Client: The target is a YdhG-like domain-containing protein from Aerococcaceae.

Target sequence: MSQKFKPTGQAVEAYIESLASKKKQEESRVLVKLFEEVSSYPAKIWYPGIIGFGQYNYQTPAGREGVSTLVAFAPRQARFALYLAEDFPERAELLAQLGKHKQGKMCIYVNKLADIRLDILKQMIQASLEYTVQKNNLSL

Starting minibinder: DEVEEAVKELKSLSKKQFAKFIKIVEPGADNPEEIAKFMKNDEDEMIALVIFLFMIYGDEFSKENGEFYKIIKKVKNQ

Predicted complex (target, then binder):
């Protein structure tokens, strides 16, 4: 169930090449480079088709254990889903500067990279990663 | 599989019902109708939604007859 959310072992380039759109492939490679640079973690494919950076263990209040990725994105059919922490302090301020997006609680949706400022996205990735490390008392 | 069961329930919703579901679980979401439209056409988006909802809200949300299923029942009855 939640145990499926983990690295699949699929090669990242093979996953990117499987995307139907050449533009989606190109933009995914840009995002992989950006996320790797900011996070200092290599990209890995997580179920379902999420490109994640870093990994940490967590425990629910009920004592269930699991793993998650520190920051991630997913190239979806209609857009990119950016999986960043939902509550890092800078989130609202940076989203206001990001450019065209739609926010949900769990992720930020971006139609194409031309719609957003990548320098702002870099700041969001860094802030989200630092927040997750601090919140979970990780030794990274 | 809790995630498979939950995704099956989401697939059974109309686009209108799914948008209502999104409004409840993501109250700050921009344009829930558009989010629902895209998710209905991309199963991996629905799976990811369920995984993160279950991770964020925990076992009382995800369990049999938990909050997830109560919300599903609620939006089906509207």
């Amino acid at each position: 169930m939640s145990q499926k959310f983990k690295p699949t072992g699929q090669a990242v380039e093979a996953y990117i090449e499987s995307l139907a759109s050449k533009k989606k492939q190109e933009e995914s490679r840009v995002l992989v480079k950006l996320f790797e640079e900011v996070s200092s973690y290599p990209a890995k494919i997580w179920y379902p088709g999420i490109i994640g950076f870093g990994q940490y263990n967590y425990q629910t209040p009920a004592g269930r254990e699991g793993v998650s990725t520190l920051v991630a994105f997913a190239p979806r059919q209609a857009r990119f889903a950016l999986y960043l922490a939902e509550d890092f302090p800078e989130r609202a301020e940076l989203l206001a500067q990001l450019g065209k997006h739609k926010q949900g609680k769990m992720c930020i949706y971006v139609n194409k990279l031309a719609d957003i400022r990548l320098d702002i996205l870099k700041q969001m990735i860094q802030a989200s990663l630092e927040y997750t490390v601090q919140k979970n008392n990780l030794s990274l | 599989d809790e995630v498979e069961e939950a995704v099956k329930e989401l697939k059974s919703l109309s686009k209108k019902q799914f948008a209502k579901f999104i409004k409840i679980v993501e109250p700050g979401a921009d344009n829930p109708e558009e989010i629902a439209k895209f998710m209905k056409n991309d199963e991996d988006e629905m799976i990811a939604l369920v995984i993160f909802l279950f991770m964020i809200y925990g076992d009382e949300f995800s369990k049999e007859n938990g909050e997830f299923y109560k919300i599903i029942k609620k939006v089906k009855n509207q």

Consultant: Every structure and outcome here is computed, and none rests on a binding measurement.

Client: Does the Y57F candidate hold onto the target as well as the starting design?

Consultant: No, it is predicted to hold on far less well. Y57, in the binder's fourth helix, rests against the target's K105. Phenylalanine lacks only the hydroxyl, yet no reliable binding arrangement emerges. The hydroxyl may matter, though that contact doesn't show why.

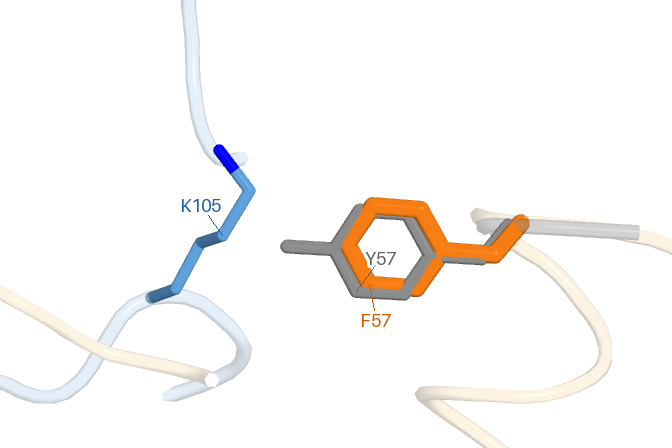
Close-up of Y57F beside the target's K105, with the old side chain gray, the new one orange and target residues blue. In every panel, a dashed line is a polar contact in that particular model; a bond that most other predictions lack is treated as absent in the text.

Client: Does binding get worse or better with E26Y and A48M?

Consultant: Much worse, by prediction. The binder's loop residue E26 lies along the target's G104 to M106, hydrogen bonding to K105's backbone, while A48 in helix 4 meets the target's P48. With both enlarged, the binder has no dependable placement. Crowding at either site could be responsible.

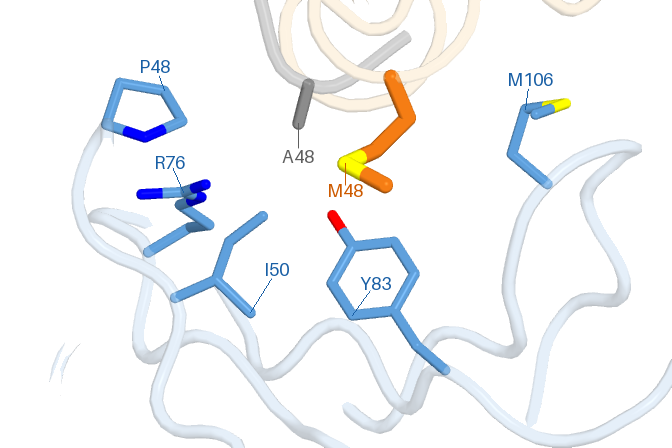
Close-up of A48M with the target's P48, I50, R76, Y83 and M106.

Client: Is the candidate with E26P and D59S a better binder than the parent, our best design so far?

Consultant: No, it's modelled as a far poorer one. Proline cannot replace E26's hydrogen bond and only grazes the target's K105. Serine gives up the salt bridge from the binder's loop residue D59 to the target's R64. The binder shifts, and its D30 also loses hold of the target's K102 and Q103.

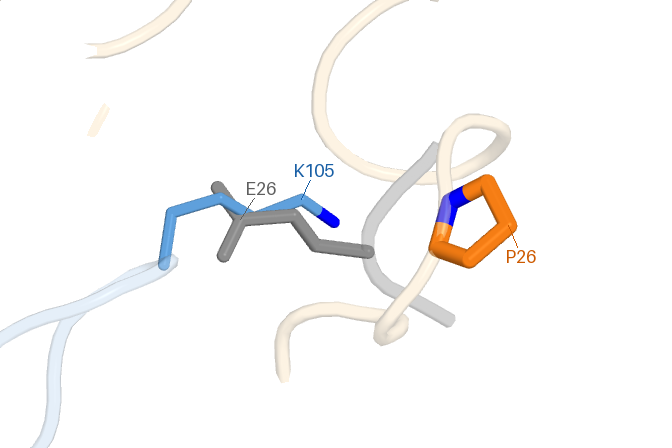
Close-up of E26P with the target's K105.

Client: What's the binding outcome of N31R?

Consultant: A large predicted reduction. The binder's loop residue N31 only brushes the target's K102. Arginine finds no lasting partner, and the binder docks differently. A positive charge beside that lysine may be unwelcome.

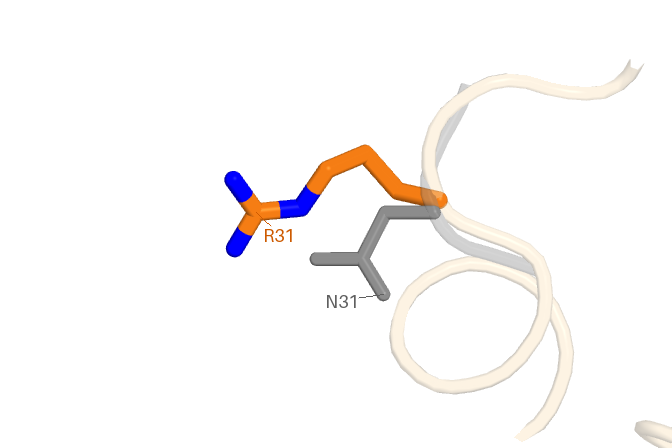
Close-up of N31R, with no target residue drawn.

Client: True or false: compared with the parent, E4M changes binding very little.

Consultant: False; predicted binding deteriorates sharply. E4, in the binder's first helix, forms a salt bridge with the target's K4. Uncharged methionine makes no stable contact and the binder sits differently, suggesting that the charge pair helps position it.

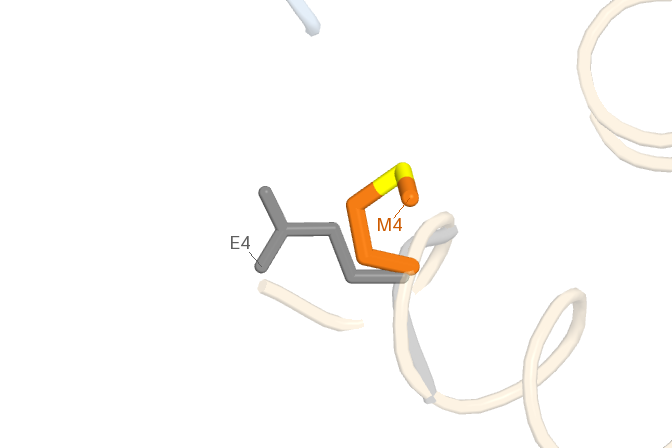
Close-up of E4M, with no target residue drawn.

Client: Could D44E weaken the interaction?

Consultant: Unlikely; it is expected to stay similar. This helix 4 position still touches the target's P48, and the longer glutamate reaches its R76 for a salt bridge. That brings no clear benefit, so the parent stays.

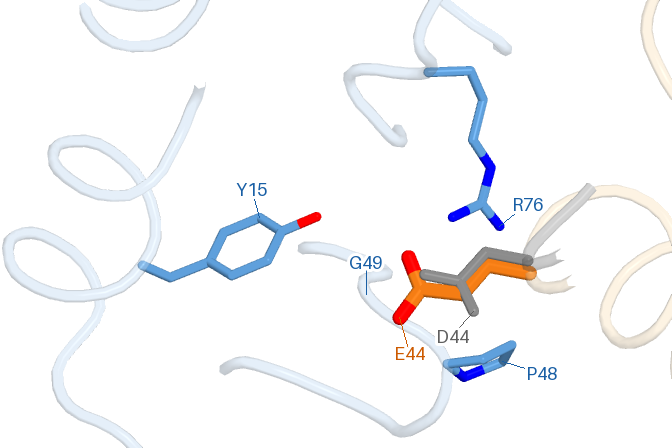
Close-up of D44E with the target's Y15, P48, G49 and R76.

Client: With I35W and L49I, does the binder hold on as well as before?

Consultant: Yes, about as well in the prediction. In helix 3, I35 meets the target's Y109, and the larger tryptophan also covers its Q103, G104 and M106. In helix 4, I49 keeps leucine's contact with M106. However, the binder's F52 and Y57 lose contacts with that same target loop, perhaps offsetting the gain. Neither substitution is kept.

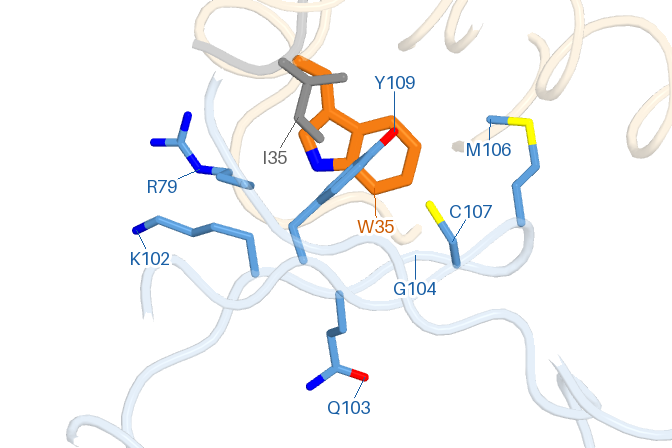
Close-up of I35W with the target's Q103, G104, M106, Y109 and neighbours.

Client: Is binding worse or better with D1Y?

Consultant: Far worse, according to the prediction. D1, at the binder's tip, scarcely meets the target's K4, yet with tyrosine no trustworthy complex appears. Losing a negative charge near the lysine may contribute, but so faint a contact explains little.

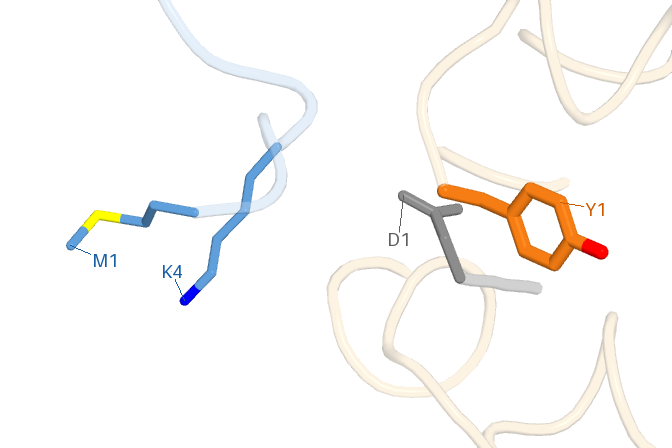
Close-up of D1Y with the target's M1 and K4.

Client: Do A29I and D30S make a better binder than the parent?

Consultant: No, a poorer one is predicted. In this binder loop, A29 skims the target's Q103 and G104, while D30 lies against K102 and hydrogen bonds to Q103's backbone. Neither replacement holds a contact, and the binder settles differently. The branched bulk or the lost acid could be the cause.

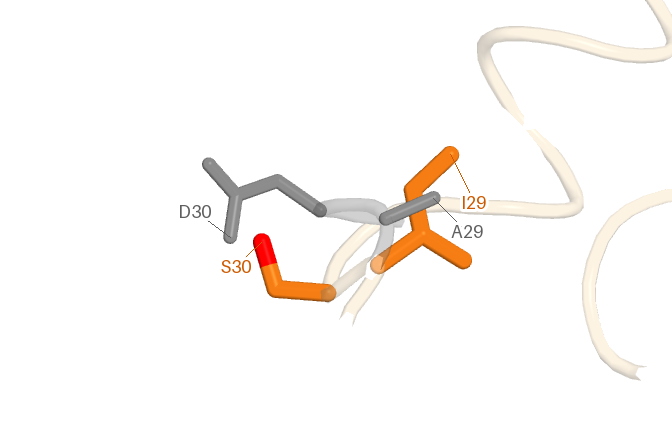
Close-up of A29I and D30S, with no target residue drawn.

Client: What's the outcome of D42E with E45R?

Consultant: A steep reduction in computed binding. The binder's loop residue D42 hydrogen bonds to the backbone of the target's Q77, and E45 in helix 4 touches its R76 and pairs with R79. The binder reorients, leaving E42 without a partner and R45 against the target's F5. Repulsion among arginines is plausible, though lengthening D42 may also hurt.

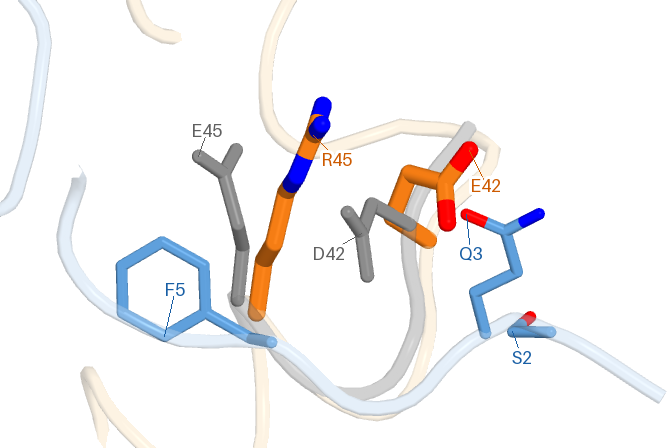
Close-up of D42E and E45R with the target's S2, Q3 and F5.

Client: True or false: A48L with M55I changes binding very little.

Consultant: False; modelled binding deteriorates greatly. Both lie in helix 4. Leucine adds the target's I50 to alanine's contact with P48, but isoleucine keeps only Y58 of methionine's partners F5, Y58 and S68. The binder's D42 also loses its hydrogen bond. Position 48 may need to stay small, or position 55 long and flexible.

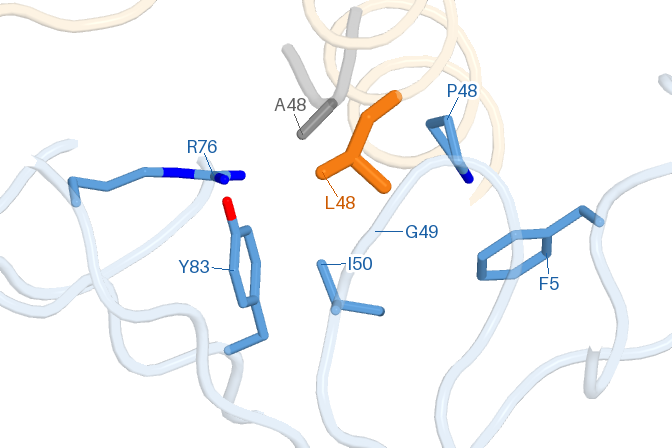
Close-up of A48L with the target's P48, I50, Y83 and neighbours.

Client: Could N41L with D42G weaken the interaction?

Consultant: Yes, it is predicted to weaken it greatly. N41, in the binder's third helix, hardly reaches the target's Q77, whereas D42 hydrogen bonds to it. The candidate yields no convincing complex. Glycine removes that side chain and may loosen the loop, though leucine could share the blame.

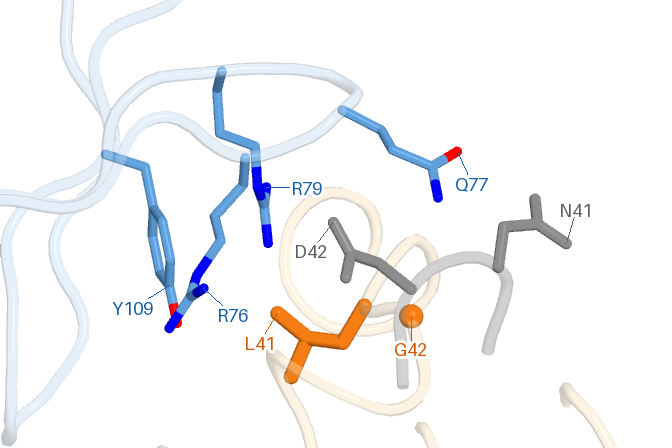
Close-up of N41L and D42G with the target's R76, Q77, R79 and Y109.

Client: Does the D59Y candidate hold on as well as before?

Consultant: Yes, and it is predicted to do better, so it becomes the parent. The salt bridge to the target's R64 goes, and tyrosine makes no persistent contact. Elsewhere, the binder's I35 gains a backbone hydrogen bond to the target's R79 and its D44 pairs with R76, while some helix 4 packing is lost. The benefit seems indirect, and the contacts don't establish its cause.

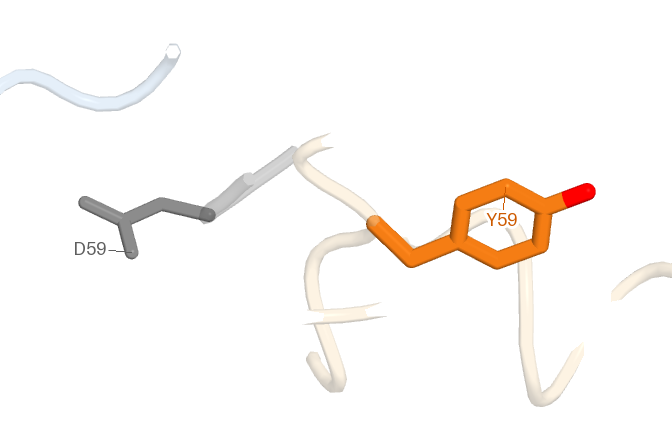
Close-up of D59Y, with no target residue drawn.

Client: Does binding get worse or better with D30E and N41T?

Consultant: Much worse, the modelling suggests. Glutamate loses D30's packing on the target's K102 and Q103 and its hydrogen bonds to Q103. Threonine loses N41's faint touch on the target's Q77, and the binder slips. The longer acid may fit this loop badly, but it isn't tested alone.

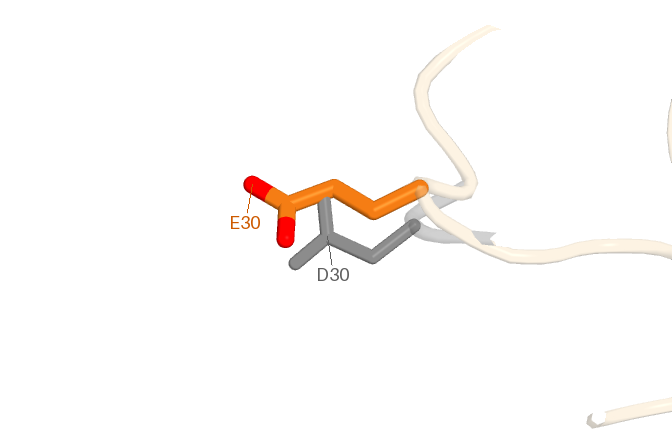
Close-up of D30E, with no target residue drawn.

Client: Is the candidate with E26D and D44N a better binder than the parent?

Consultant: Yes, it's the better binder by prediction, and both substitutions carry forward. The shorter D26 keeps the hydrogen bond to the target's K105 backbone but drops one to M106, while the binder's V25 gains one to K105. Perhaps the two chains nestle closer here. Neutral N44 still touches the target's P48 without the R76 salt bridge, which again looks dispensable. The credit can't be divided.

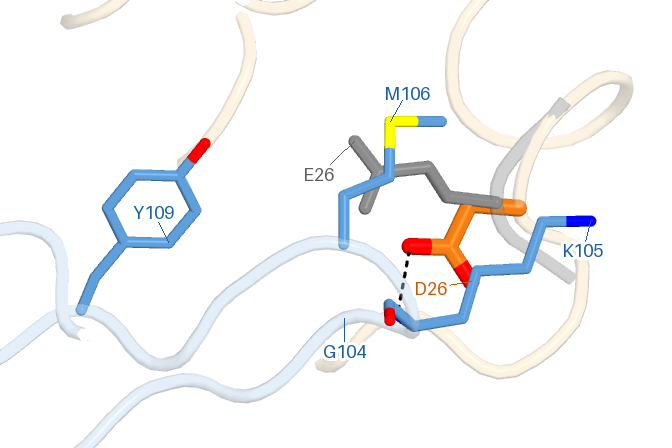
Close-up of E26D with the target's G104, K105, M106 and Y109.

Client: What's the outcome of E34D with Y59D?

Consultant: A large reduction in predicted binding. The binder shifts, and D34 in helix 3 lacks E34's salt bridge to the target's K102. The restored D59 pairs with the target's K135 instead of R64, and the binder's D1 and V3 lose contact with the target's N-terminus. Undoing the helpful tyrosine may contribute.

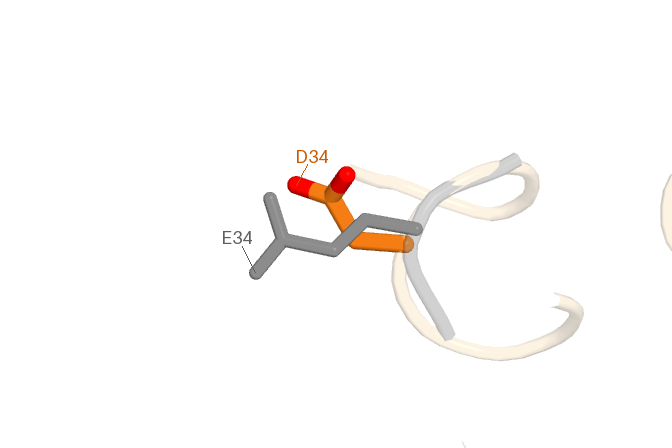
Close-up of E34D, with no target residue drawn.

Client: True or false: D30S with E34D changes binding very little.

Consultant: False; computed binding deteriorates. D34 keeps the salt bridge to the target's K102 this time. S30 retains the hydrogen bonds to Q103 but loses aspartate's packing on both residues, and the binder's Y57 loses a hydrogen bond to the target's K105. Every candidate replacing D30 fares worse, hinting that its size and charge both matter, though each carries a second substitution.

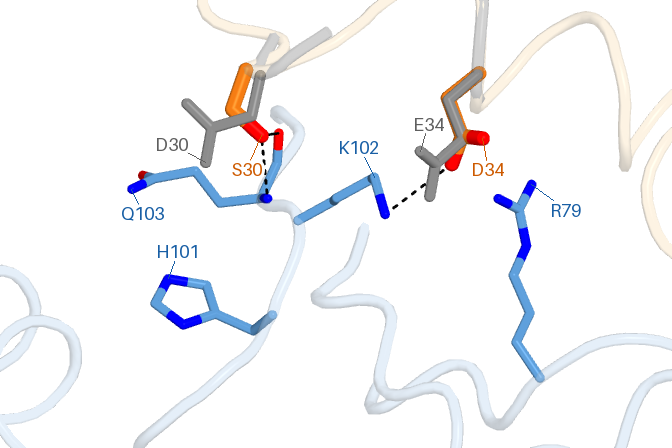
Close-up of D30S and E34D with the target's R79, H101, K102 and Q103.

Client: Could E34D with I56Y weaken the interaction?

Consultant: Unlikely; it is predicted to strengthen it, and this candidate becomes the parent. In helix 4, I56 only grazes the target's P61, whereas tyrosine packs against F5, Y58 and S68 and hydrogen bonds to S68. A ring with a hydroxyl suits that aromatic and polar patch. D34 keeps the salt bridge to the target's K102 and also packs against it. Tyrosine is the likelier contributor, though neither substitution is isolated.

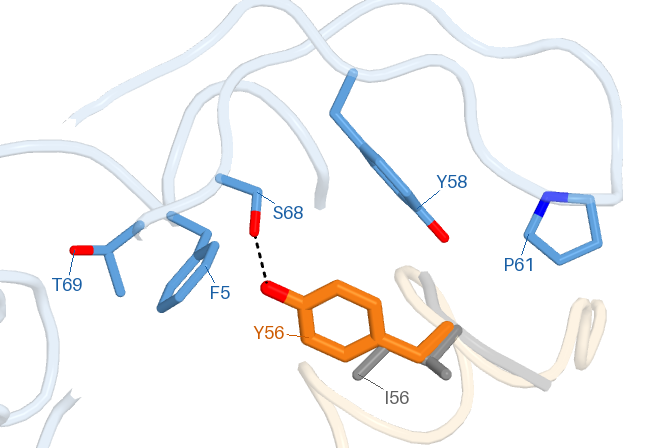
Close-up of I56Y with the target's F5, Y58, P61, S68 and T69.

Client: With N41H and E60W, does the binder still hold on as well?

Consultant: No, it is expected to hold on far less well. Histidine loses N41's slight contact with the target's Q77. Tryptophan trades the salt bridge between the binder's loop residue E60 and the target's R64 for packing on Y58, T60 and P61, and the binder docks differently. That charge pair may help orient it.

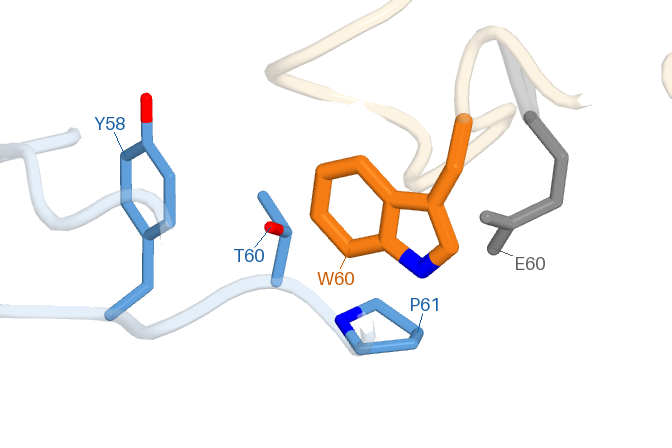
Close-up of E60W with the target's Y58, T60 and P61.

Client: Which design is best overall?

Consultant: The one carrying E26D, E34D, D44N, I56Y and D59Y. It is predicted to bind far better than the start, with a confidently modelled interface.

Final sequence: DEVEEAVKELKSLSKKQFAKFIKIVDPGADNPEDIAKFMKNDENEMIALVIFLFMYYGYEFSKENGEFYKIIKKVKNQ

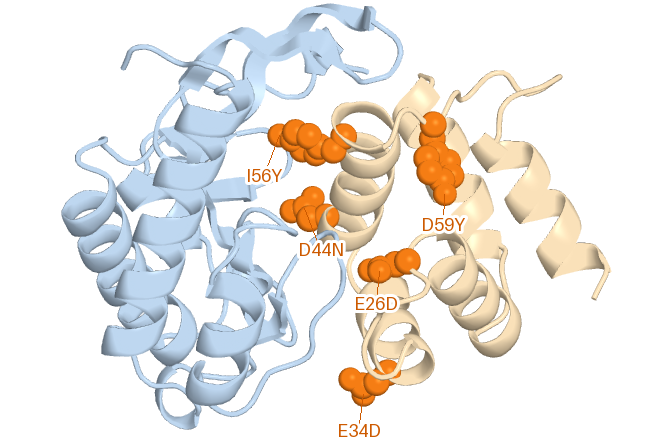
The final complex, with the target pale blue, the binder pale orange and side chains that differ from the start as orange spheres.

Client: What does this target want from a binder?

Consultant: The predictions favor a largely hydrophobic helix 4 bordered by acids. The binder's I47, A48, I51, F52 and M55 cover the target's F5, Y47, P48, I50, Y58 and Y83, while L49 and L53 meet its M106. Tyrosines at binder positions 56 and 57 both pack and hydrogen bond, to the target's S68 and to its E86 and K105 respectively. Tyrosine is also preferred over aspartate at 59, for unclear reasons.

Short acids at binder positions 26, 30 and 42 suit hydrogen bonding to the target's loop backbones. Acids at 1, 34, 45 and 60 pair with its K4, K102, R79 and R64, and E4 is worth keeping, while 44 needs no charge.

The predictions argue against removing Y57's hydroxyl, swapping D1 or E4 for hydrophobic residues, or putting arginine at 31. Less certainly, because those substitutions come in pairs, they discourage bulk at 48, a ring at 26, arginine at 45, and replacing D30, D42, M55 or E60.